Interviewer: The target is a CggR N-terminal DNA binding domain-containing protein from Archaea.

Target sequence: MTENRDPVGSLSEDVELLERHISILKTVRENQPVGLIRLSEMTGIPKHRVRYSLKLLEQQGIIHATPDGATVTDRYDGFMNEISRYIDDLAGKIEELRKLL

Starting nanobody, numbered sequentially: QVQLQESGGGLVQAGGSLRLSCAASGSKLRLDDMDWDRQAPGKQRELVATISKDGLADYADSVKGRFTISRDNAKNTVYLQMNSLKPEDTAVYYCNALQIKTENRYLEYWGQGTQVTVSS

Predicted structure:
């Protein structure tokens, strides 16, 4: 058994991370090119968490980091659609869980 | 624990330059982001410059092009080179450092601050 994994806590952490990605992506799209400090100020998210999200999103090709700041790529719309479908599916599964309680 | 000590503040004429230093001391230092914040009288503290452990820097719009942040990881020291200083740069400048424990947990350390006064 992994001593640091609470089943409920793990799901909550994943949802919080997704919320951060969405908030940051939308802010980049609306304000691009935009740097880390402005992103942190506009989203209210601590800058090291913004930095982490930007790194993951760049690795996935969803944003592009430039000297002038972050911009979204052509993959933005597809990614946001994927998130939307994932959230819809998750909501359905959560409703089924509520019925079991 | 980690202690941060700023130095290099003082009085300078508008258009002048200052270089701030902040040295970290303590056991088992592994610092992630290091920042400079400032607080002018009657104003909220604002983040001025940040630098990651890998050397990636960003700046507030009000100082971009005039201030340069750098770090020496071997000395656990962060610097702020402030050029073309303006009276509105007058503030107490604070050093800040993060130790990231997990993606969701971090410890934050602050220095005592150093006064920068820019006269016209």
């Amino acid at each position: 058994m992994t001593e640091n994994r609470d089943p409920v806590g793990s799901l909550s952490e994943d949802v919080e991370l997704l919320e951060r990605h969405i908030s940051i992506l939308k802010t980049v799209r609306e304000n691009q090119p935009v740097g880390l400090i402005r992103l942190s100020e506009m989203t209210g998210i601590p800058k090291h968490r913004v930095r982490y999200s930007l790194k993951l999103l760049e690795q996935q090709g969803i944003i592009h980091a430039t000297p002038d700041g972050a911009t979204v790529t052509d993959r933005y719309d597809g990614f946001m659609n994927e998130i939307s479908r994932y959230i819809d599916d998750l909501a359905g599964k959560i409703e089924e869980l509520r019925k079991l309680l | 624990q980690v202690q941060l000590q700023e130095s290099g503040g003082g009085l300078v004429q508008a258009g002048g330059s200052l270089r701030l230093s902040c040295a970290a001391s303590g056991s088992k230092l592994r610092l992630d982001d290091m920042d400079w914040d400032r607080q002018a009288p009657g104003k909220q503290r604002e983040l001025v410059a940040t630098i990651s452990k890998d050397g990636l820097a960003d700046y507030a719009d009000s100082v971009k092009g005039r201030f340069t942040i750098s770090r020496d990881n071997a000395k656990n020291t962060v610097y702020l080179q402030m050029n073309s200083l303006k009276p509105e740069d007058t503030a107490v400048y604070y050093c800040n450092a993060l130790q990231i424990k997990t993606e969701n947990r971090y410890l934050e350390y602050w220095g005592q601050g150093t006064q920068v006064t820019v006269s016209s």

All structures and binding outcomes discussed here come from computation, not measurement.

The first variant makes L56→Y and D58→Y in the nanobody's CDR2. What do the original residues touch?

Designer: L56 grazes the target's R51, while D58 lies against its G35, L36 and I37, hydrogen bonding to the backbone of L36 and I37. The variant underperforms in silico, with no reliable pose. Tyrosine probably cannot reproduce aspartate's close backbone grip.

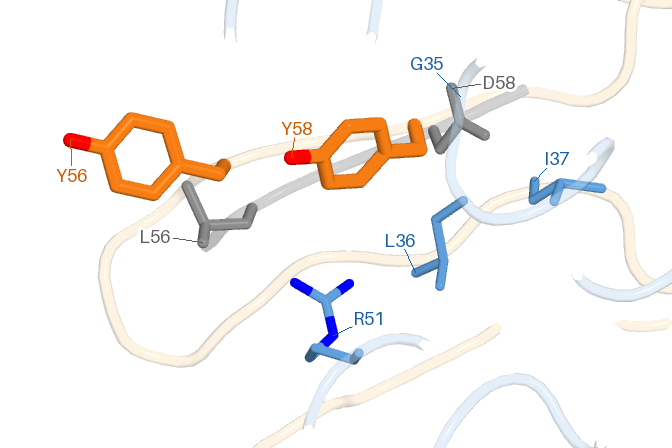
L56→Y and D58→Y beside target G35, L36, I37 and R51, with old side chains gray, new ones orange and target residues blue. Each close-up shows one of several predicted models, with close polar atoms joined by dashes; the text follows the consensus of the predictions, so the two can differ.

Interviewer: What about L31→F and D33→L in CDR1, with E103→N in CDR3?

Designer: L31 has no stable contact, D33 forms a salt bridge with target R51, and E103 rests on target Y52. Together the mutations are predicted to be neutral, so the baseline stays. F31 remains unengaged, L33 meets the target's L36, K47 and R51, and N103 keeps Y52 while hydrogen bonding to target R20. These gains may offset the lost salt bridge.

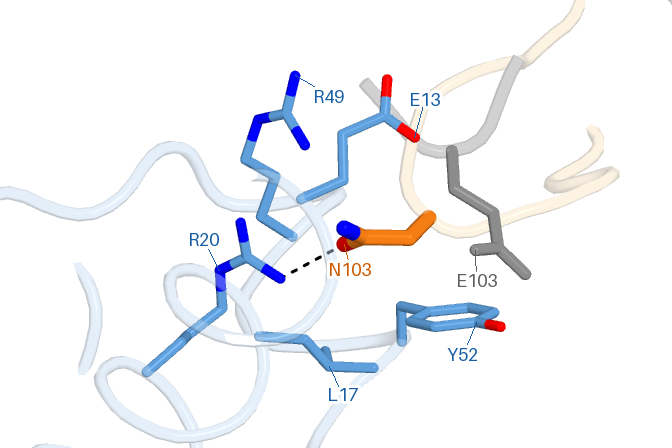
E103→N near target L17, R20, R49 and Y52.

Interviewer: And D58→Y paired with N96→Q?

Designer: D58 holds the target's G35–I37 stretch; N96, in CDR3, has no lasting contact. This ranks worse and yields no dependable pose. Losing the aspartate is the likelier cause.

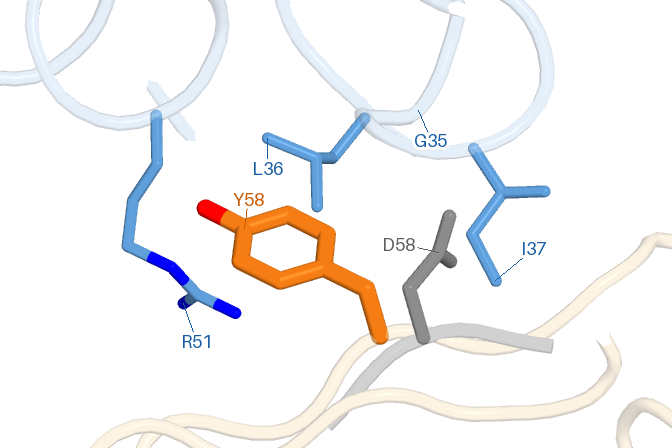
D58→Y beside target G35, L36, I37 and R51.

Interviewer: How do T50→R, D58→V and I100→Q fare?

Designer: Besides D58's backbone bonds, they replace CDR2's T50, which touches target I37 and K47 and hydrogen bonds to R51, and CDR3's I100, which sits on target H48. They are predicted to diminish binding, and placement becomes uncertain. Valine's side chain cannot hydrogen bond, and arginine may be repelled by the target's K47 and R51.

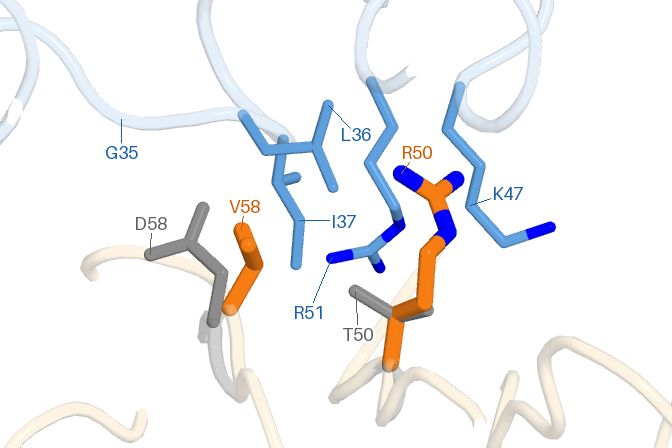
T50→R and D58→V overlaid on the earlier pose, near target L36, I37, K47 and R51.

Interviewer: What of the conservative pair D58→E and I100→L?

Designer: D58 grips the target's backbone and I100 touches its H48. The variant ranks worse, without a convincing pose. Glutamate keeps the charge but is longer, so reach may matter, though leucine could contribute.

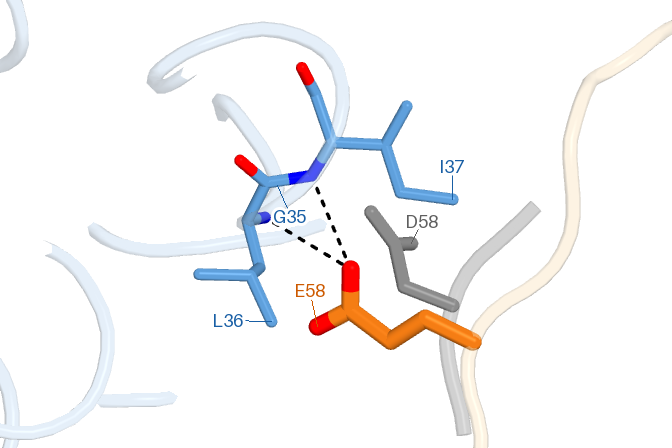
D58→E beside target G35, L36 and I37.

Interviewer: What happens with T50→I and A57→P in CDR2?

Designer: T50 contacts the target's I37, K47 and R51, while A57 has no regular partner. The pair outperforms in silico and becomes the baseline. I50 nestles against target L36 and I37, and P57 brushes target P67. Nanobody L56, I100 and E103 gain the target's P67, R51 and L17 respectively, while framework L47 loses target K47. Hydrophobic packing or a stiffer loop could explain the gain.

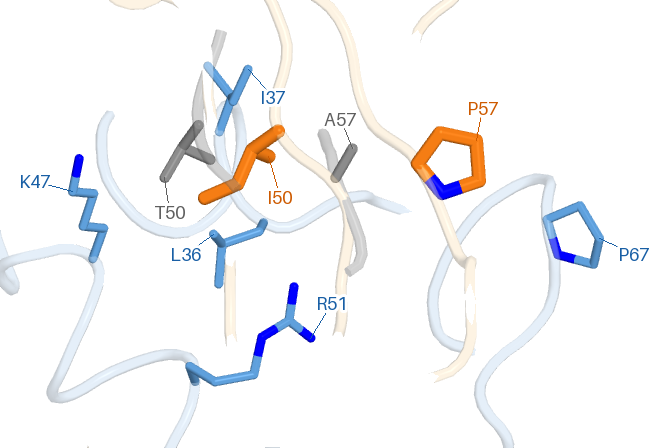
T50→I and A57→P among target L36, I37, K47, R51 and P67.

Interviewer: Suppose we make D33→E and I100→K.

Designer: D33 pairs with target R51, and I100 lies against both that arginine and target H48. The variant ranks far worse, with no trustworthy pose. Lysine brings positive charge to an already positive helix, a plausible cause, although the longer glutamate may also fit poorly.

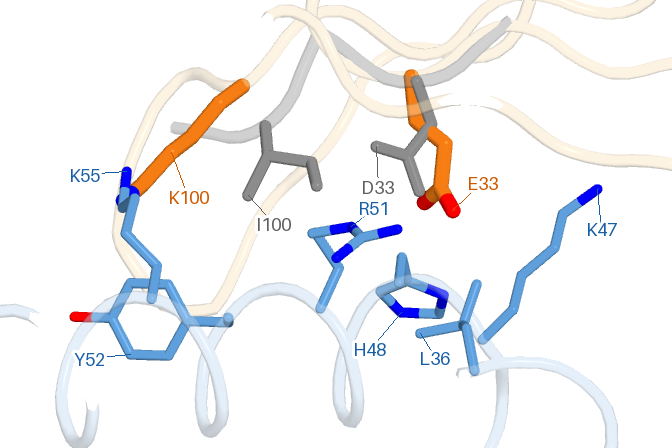
D33→E and I100→K overlaid on the earlier pose, near target K47, H48, R51 and Y52.

Interviewer: What does reverting with I50→T do, alongside R105→P in CDR3?

Designer: I50 sits on target L36 and I37; R105 has no persistent contact. The combination is predicted to be deleterious. T50 keeps L36 and regains its bond to target R51, and P105 stays unengaged. Nanobody D35 and D37 gain salt bridges, but CDR3 loses contacts with the target's H48, L17 and K47, suggesting that proline disturbs the loop.

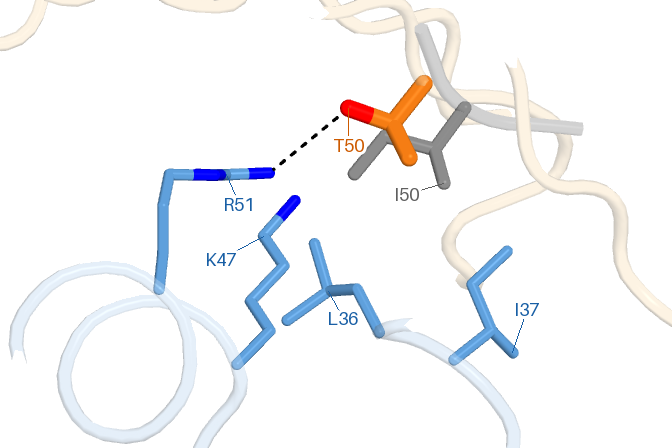
I50→T near target L36, I37, K47 and R51.

Interviewer: And S52→V with P57→D, both in CDR2?

Designer: S52 just reaches target R51, and P57 skims target P67. The variant underperforms badly in silico and finds no clear pose. Such light contacts hardly explain that; the loop's shape may be at stake.

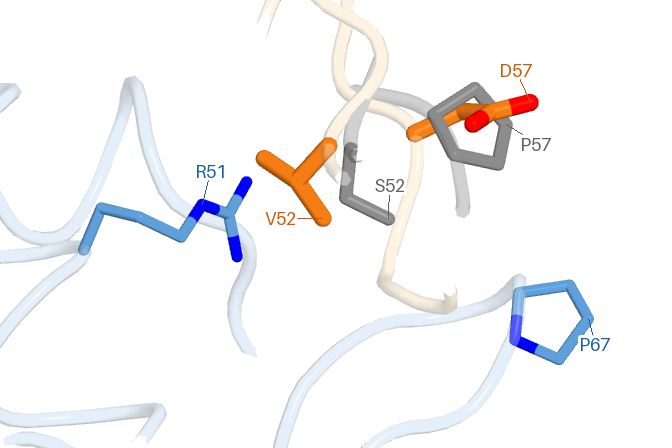
S52→V and P57→D overlaid on the earlier pose, beside target R51 and P67.

Interviewer: Take P57→M, Y59→W and L98→T together.

Designer: P57 and Y59 lightly touch the target's P67 and I37 respectively, and CDR3's L98 leans on its K47 and H48. These mutations are predicted to diminish binding sharply, leaving the pose unresolved. Lost proline rigidity, tryptophan's bulk or threonine's smaller nonpolar surface could each be responsible.

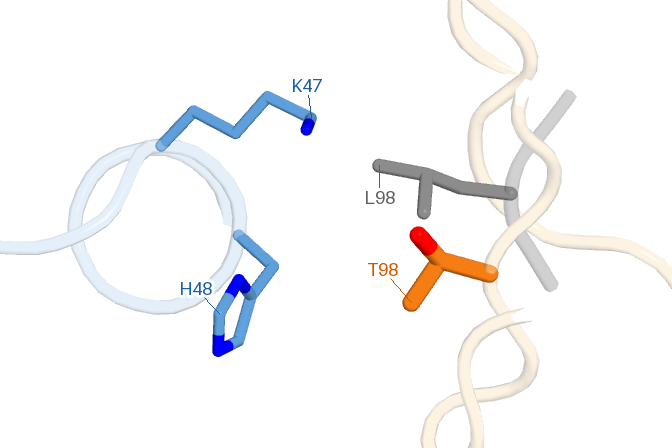
L98→T beside target K47 and H48.

Interviewer: What about T102→G and L107→K in CDR3?

Designer: T102 grazes target Y52, and L107 makes no consistent contact. This ranks better and is carried forward. Neither position changes its contacts, but I100 now reaches Y52 and E103 forms a salt bridge with target R20. Glycine may let the loop settle, though lysine's share cannot be separated.

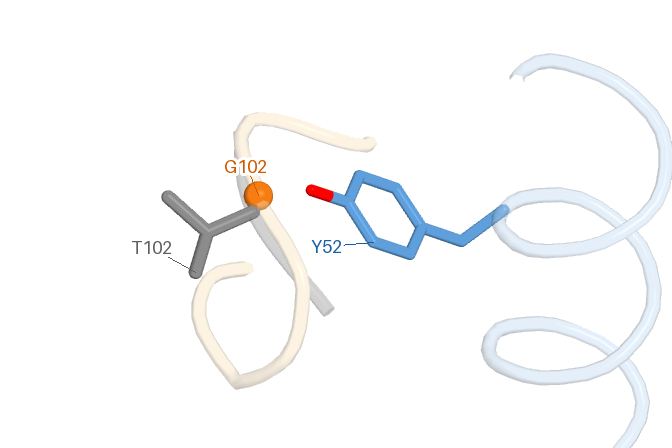
T102→G beside target Y52.

Interviewer: How does N104→D with R105→P compare?

Designer: N104 hydrogen bonds to target R49, while R105 has no fixed partner. The pair is predicted to be strongly deleterious. P105 meets target Y52, but D104 holds no contact despite a charge that might suit R49. Nanobody L56 also loses target A65 and T66. Proline may again be distorting CDR3.

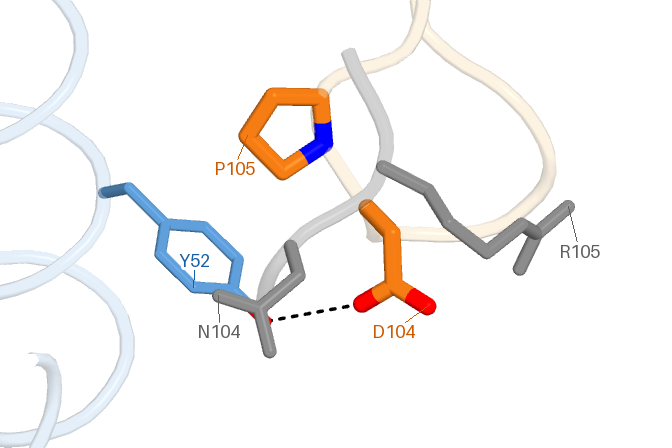
N104→D and R105→P near target Y52, with the old binder overlaid on the new pose.

Interviewer: And L98→I, R105→P and Y106→P?

Designer: L98 touches the target's K47 and H48, Y106 also touches H48, and R105 is free. The variant ranks much worse, with no credible pose. Consecutive prolines may overconstrain CDR3, though isoleucine's different branching could matter too.

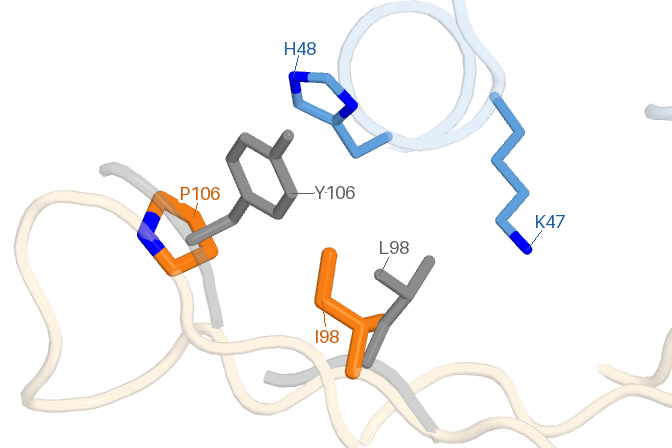
L98→I and Y106→P overlaid on the earlier pose, beside target K47 and H48.

Interviewer: What comes of S52→G and G102→S?

Designer: S52 and G102 only brush the target's R51 and Y52 respectively. The variant underperforms in silico. Both light contacts persist, but nanobody N96 and L98 lose target K47, and nanobody D54 approaches the like-charged target E58. Moving the glycine between loops may shift their shapes unfavorably.

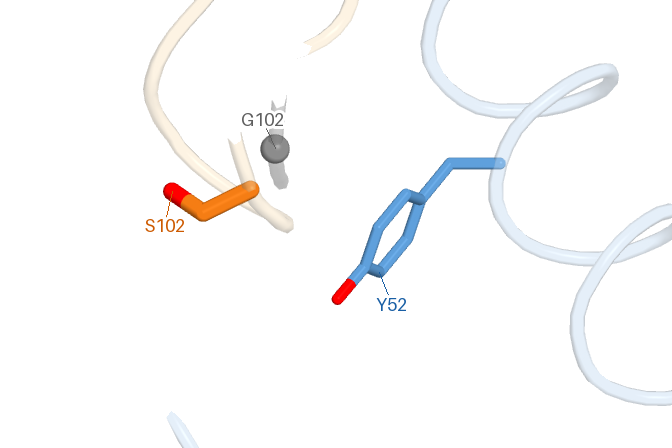
G102→S beside target Y52.

Interviewer: Consider two aromatics, I50→Y and E103→W.

Designer: I50 rests on target L36 and I37. E103 touches the target's L17 and Y52 and pairs with its R20. Binding is predicted to diminish greatly, and no firm pose emerges. Tryptophan forfeits the salt bridge, and either ring may be too large.

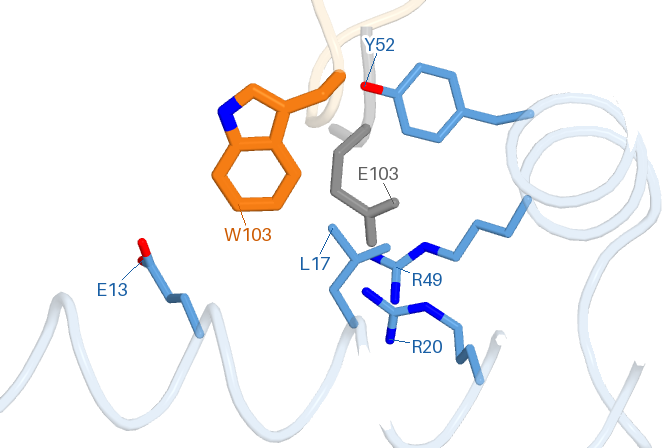
E103→W overlaid on the earlier pose, among target L17, R20, R49 and Y52.

Interviewer: What about L29→F in CDR1, with I50→T and Y106→P?

Designer: L29 has no settled contact, I50 lies on target L36 and I37, and Y106 on target H48. The trio is predicted to boost binding and becomes the baseline. F29 stays unengaged, P106 keeps H48, and T50 keeps both neighbors while bonding to target R51. The pose shifts: nanobody D32 reaches target K55, and D35 switches its salt bridge from target K47 to R51.

No mutation earns sole credit. Both I50→T and Y106→P ranked worse in variants containing R105→P, which casts further suspicion on that proline.

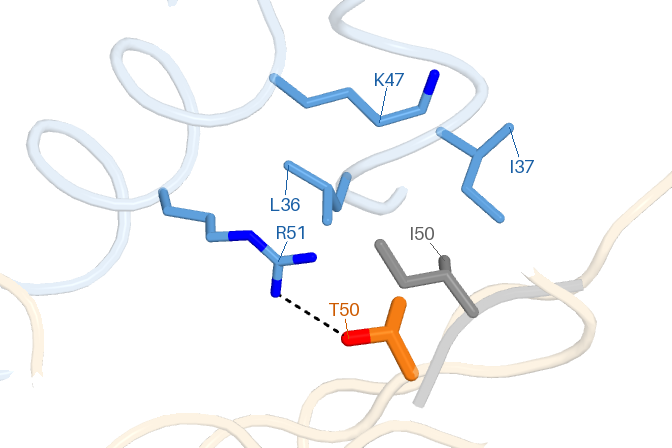
I50→T among target L36, I37, K47 and R51.

Interviewer: In this pose, how do L56→K and D58→Y fare?

Designer: L56 now sits among the target's L54, A65, G69 and A70, and D58 bonds to its backbone from L36 through R38. The pair ranks far worse, lacking a reliable pose. It probably sacrifices both nonpolar packing and the backbone anchor.

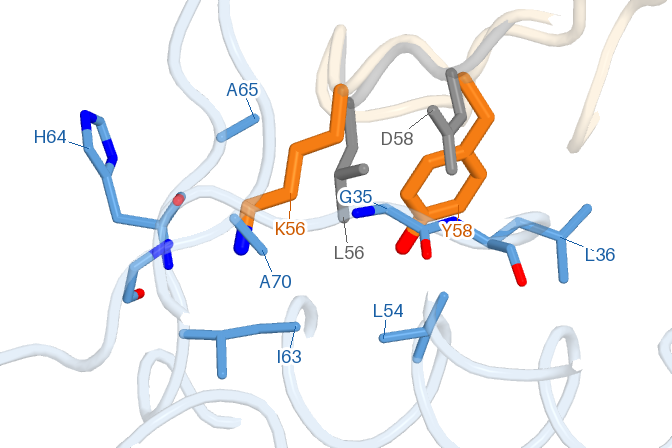
L56→K and D58→Y overlaid on the earlier pose, near target G35, L36, L54, A65 and A70.

Interviewer: And D33→P, D35→Y and D58→A?

Designer: CDR1's D33 and D35 both form salt bridges with target R51, and D58 holds the target's backbone. The variant underperforms severely in silico, with no dependable placement. Removing these carboxylates likely strips away much of the polar attachment.

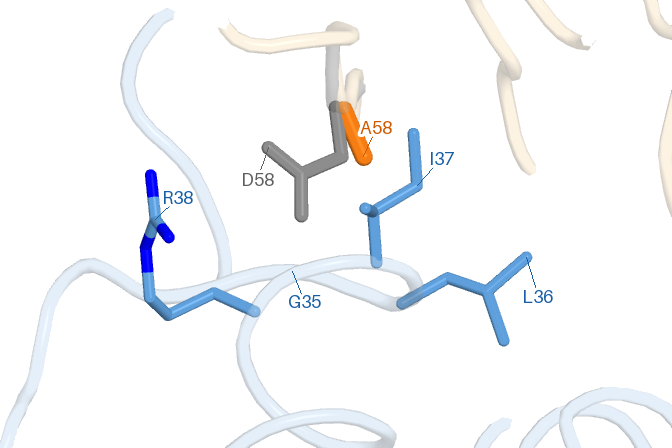
D58→A overlaid on the earlier pose, beside target G35, L36, I37 and R38.

Interviewer: Which design comes out best overall?

Designer: The baseline carrying L29→F, A57→P, T102→G, Y106→P and L107→K, with T50 restored. It ranks far better than the start, and its predicted interface is confident.

Final sequence: QVQLQESGGGLVQAGGSLRLSCAASGSKFRLDDMDWDRQAPGKQRELVATISKDGLPDYADSVKGRFTISRDNAKNTVYLQMNSLKPEDTAVYYCNALQIKGENRPKEYWGQGTQVTVSS

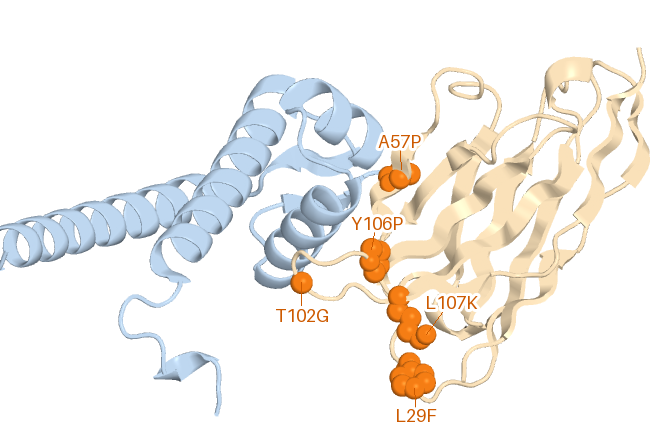
The final complex, with the target pale blue, the binder pale orange and side chains differing from the start as orange spheres.

Interviewer: What does this target want from a binder?

Designer: The predictions favor acidic side chains facing its basic helices: nanobody D33 and D35 at target R51, D32 at K55, D61 at R38, and E103 at R20 and R49. Some exchange seems tolerated, since the variant with L33 and N103 holds level. The strongest pattern is aspartate at nanobody position 58, bonding to the target's L36–R38 backbone. Every variant replacing it loses a reliable pose, although none changes it alone.

They also favor nonpolar packing: nanobody L56 by target L54 and A70, P57 on P67, L98 and I100 along the R51 helix, and P106 on H48. Position 50 accepts threonine or isoleucine, and the best design has a small residue at 52 and glycine at 102.

With the caveat that all come in combination, the predictions disfavor replacing D58, bulky residues at 50, lysine at 56 or 100, and proline at 105.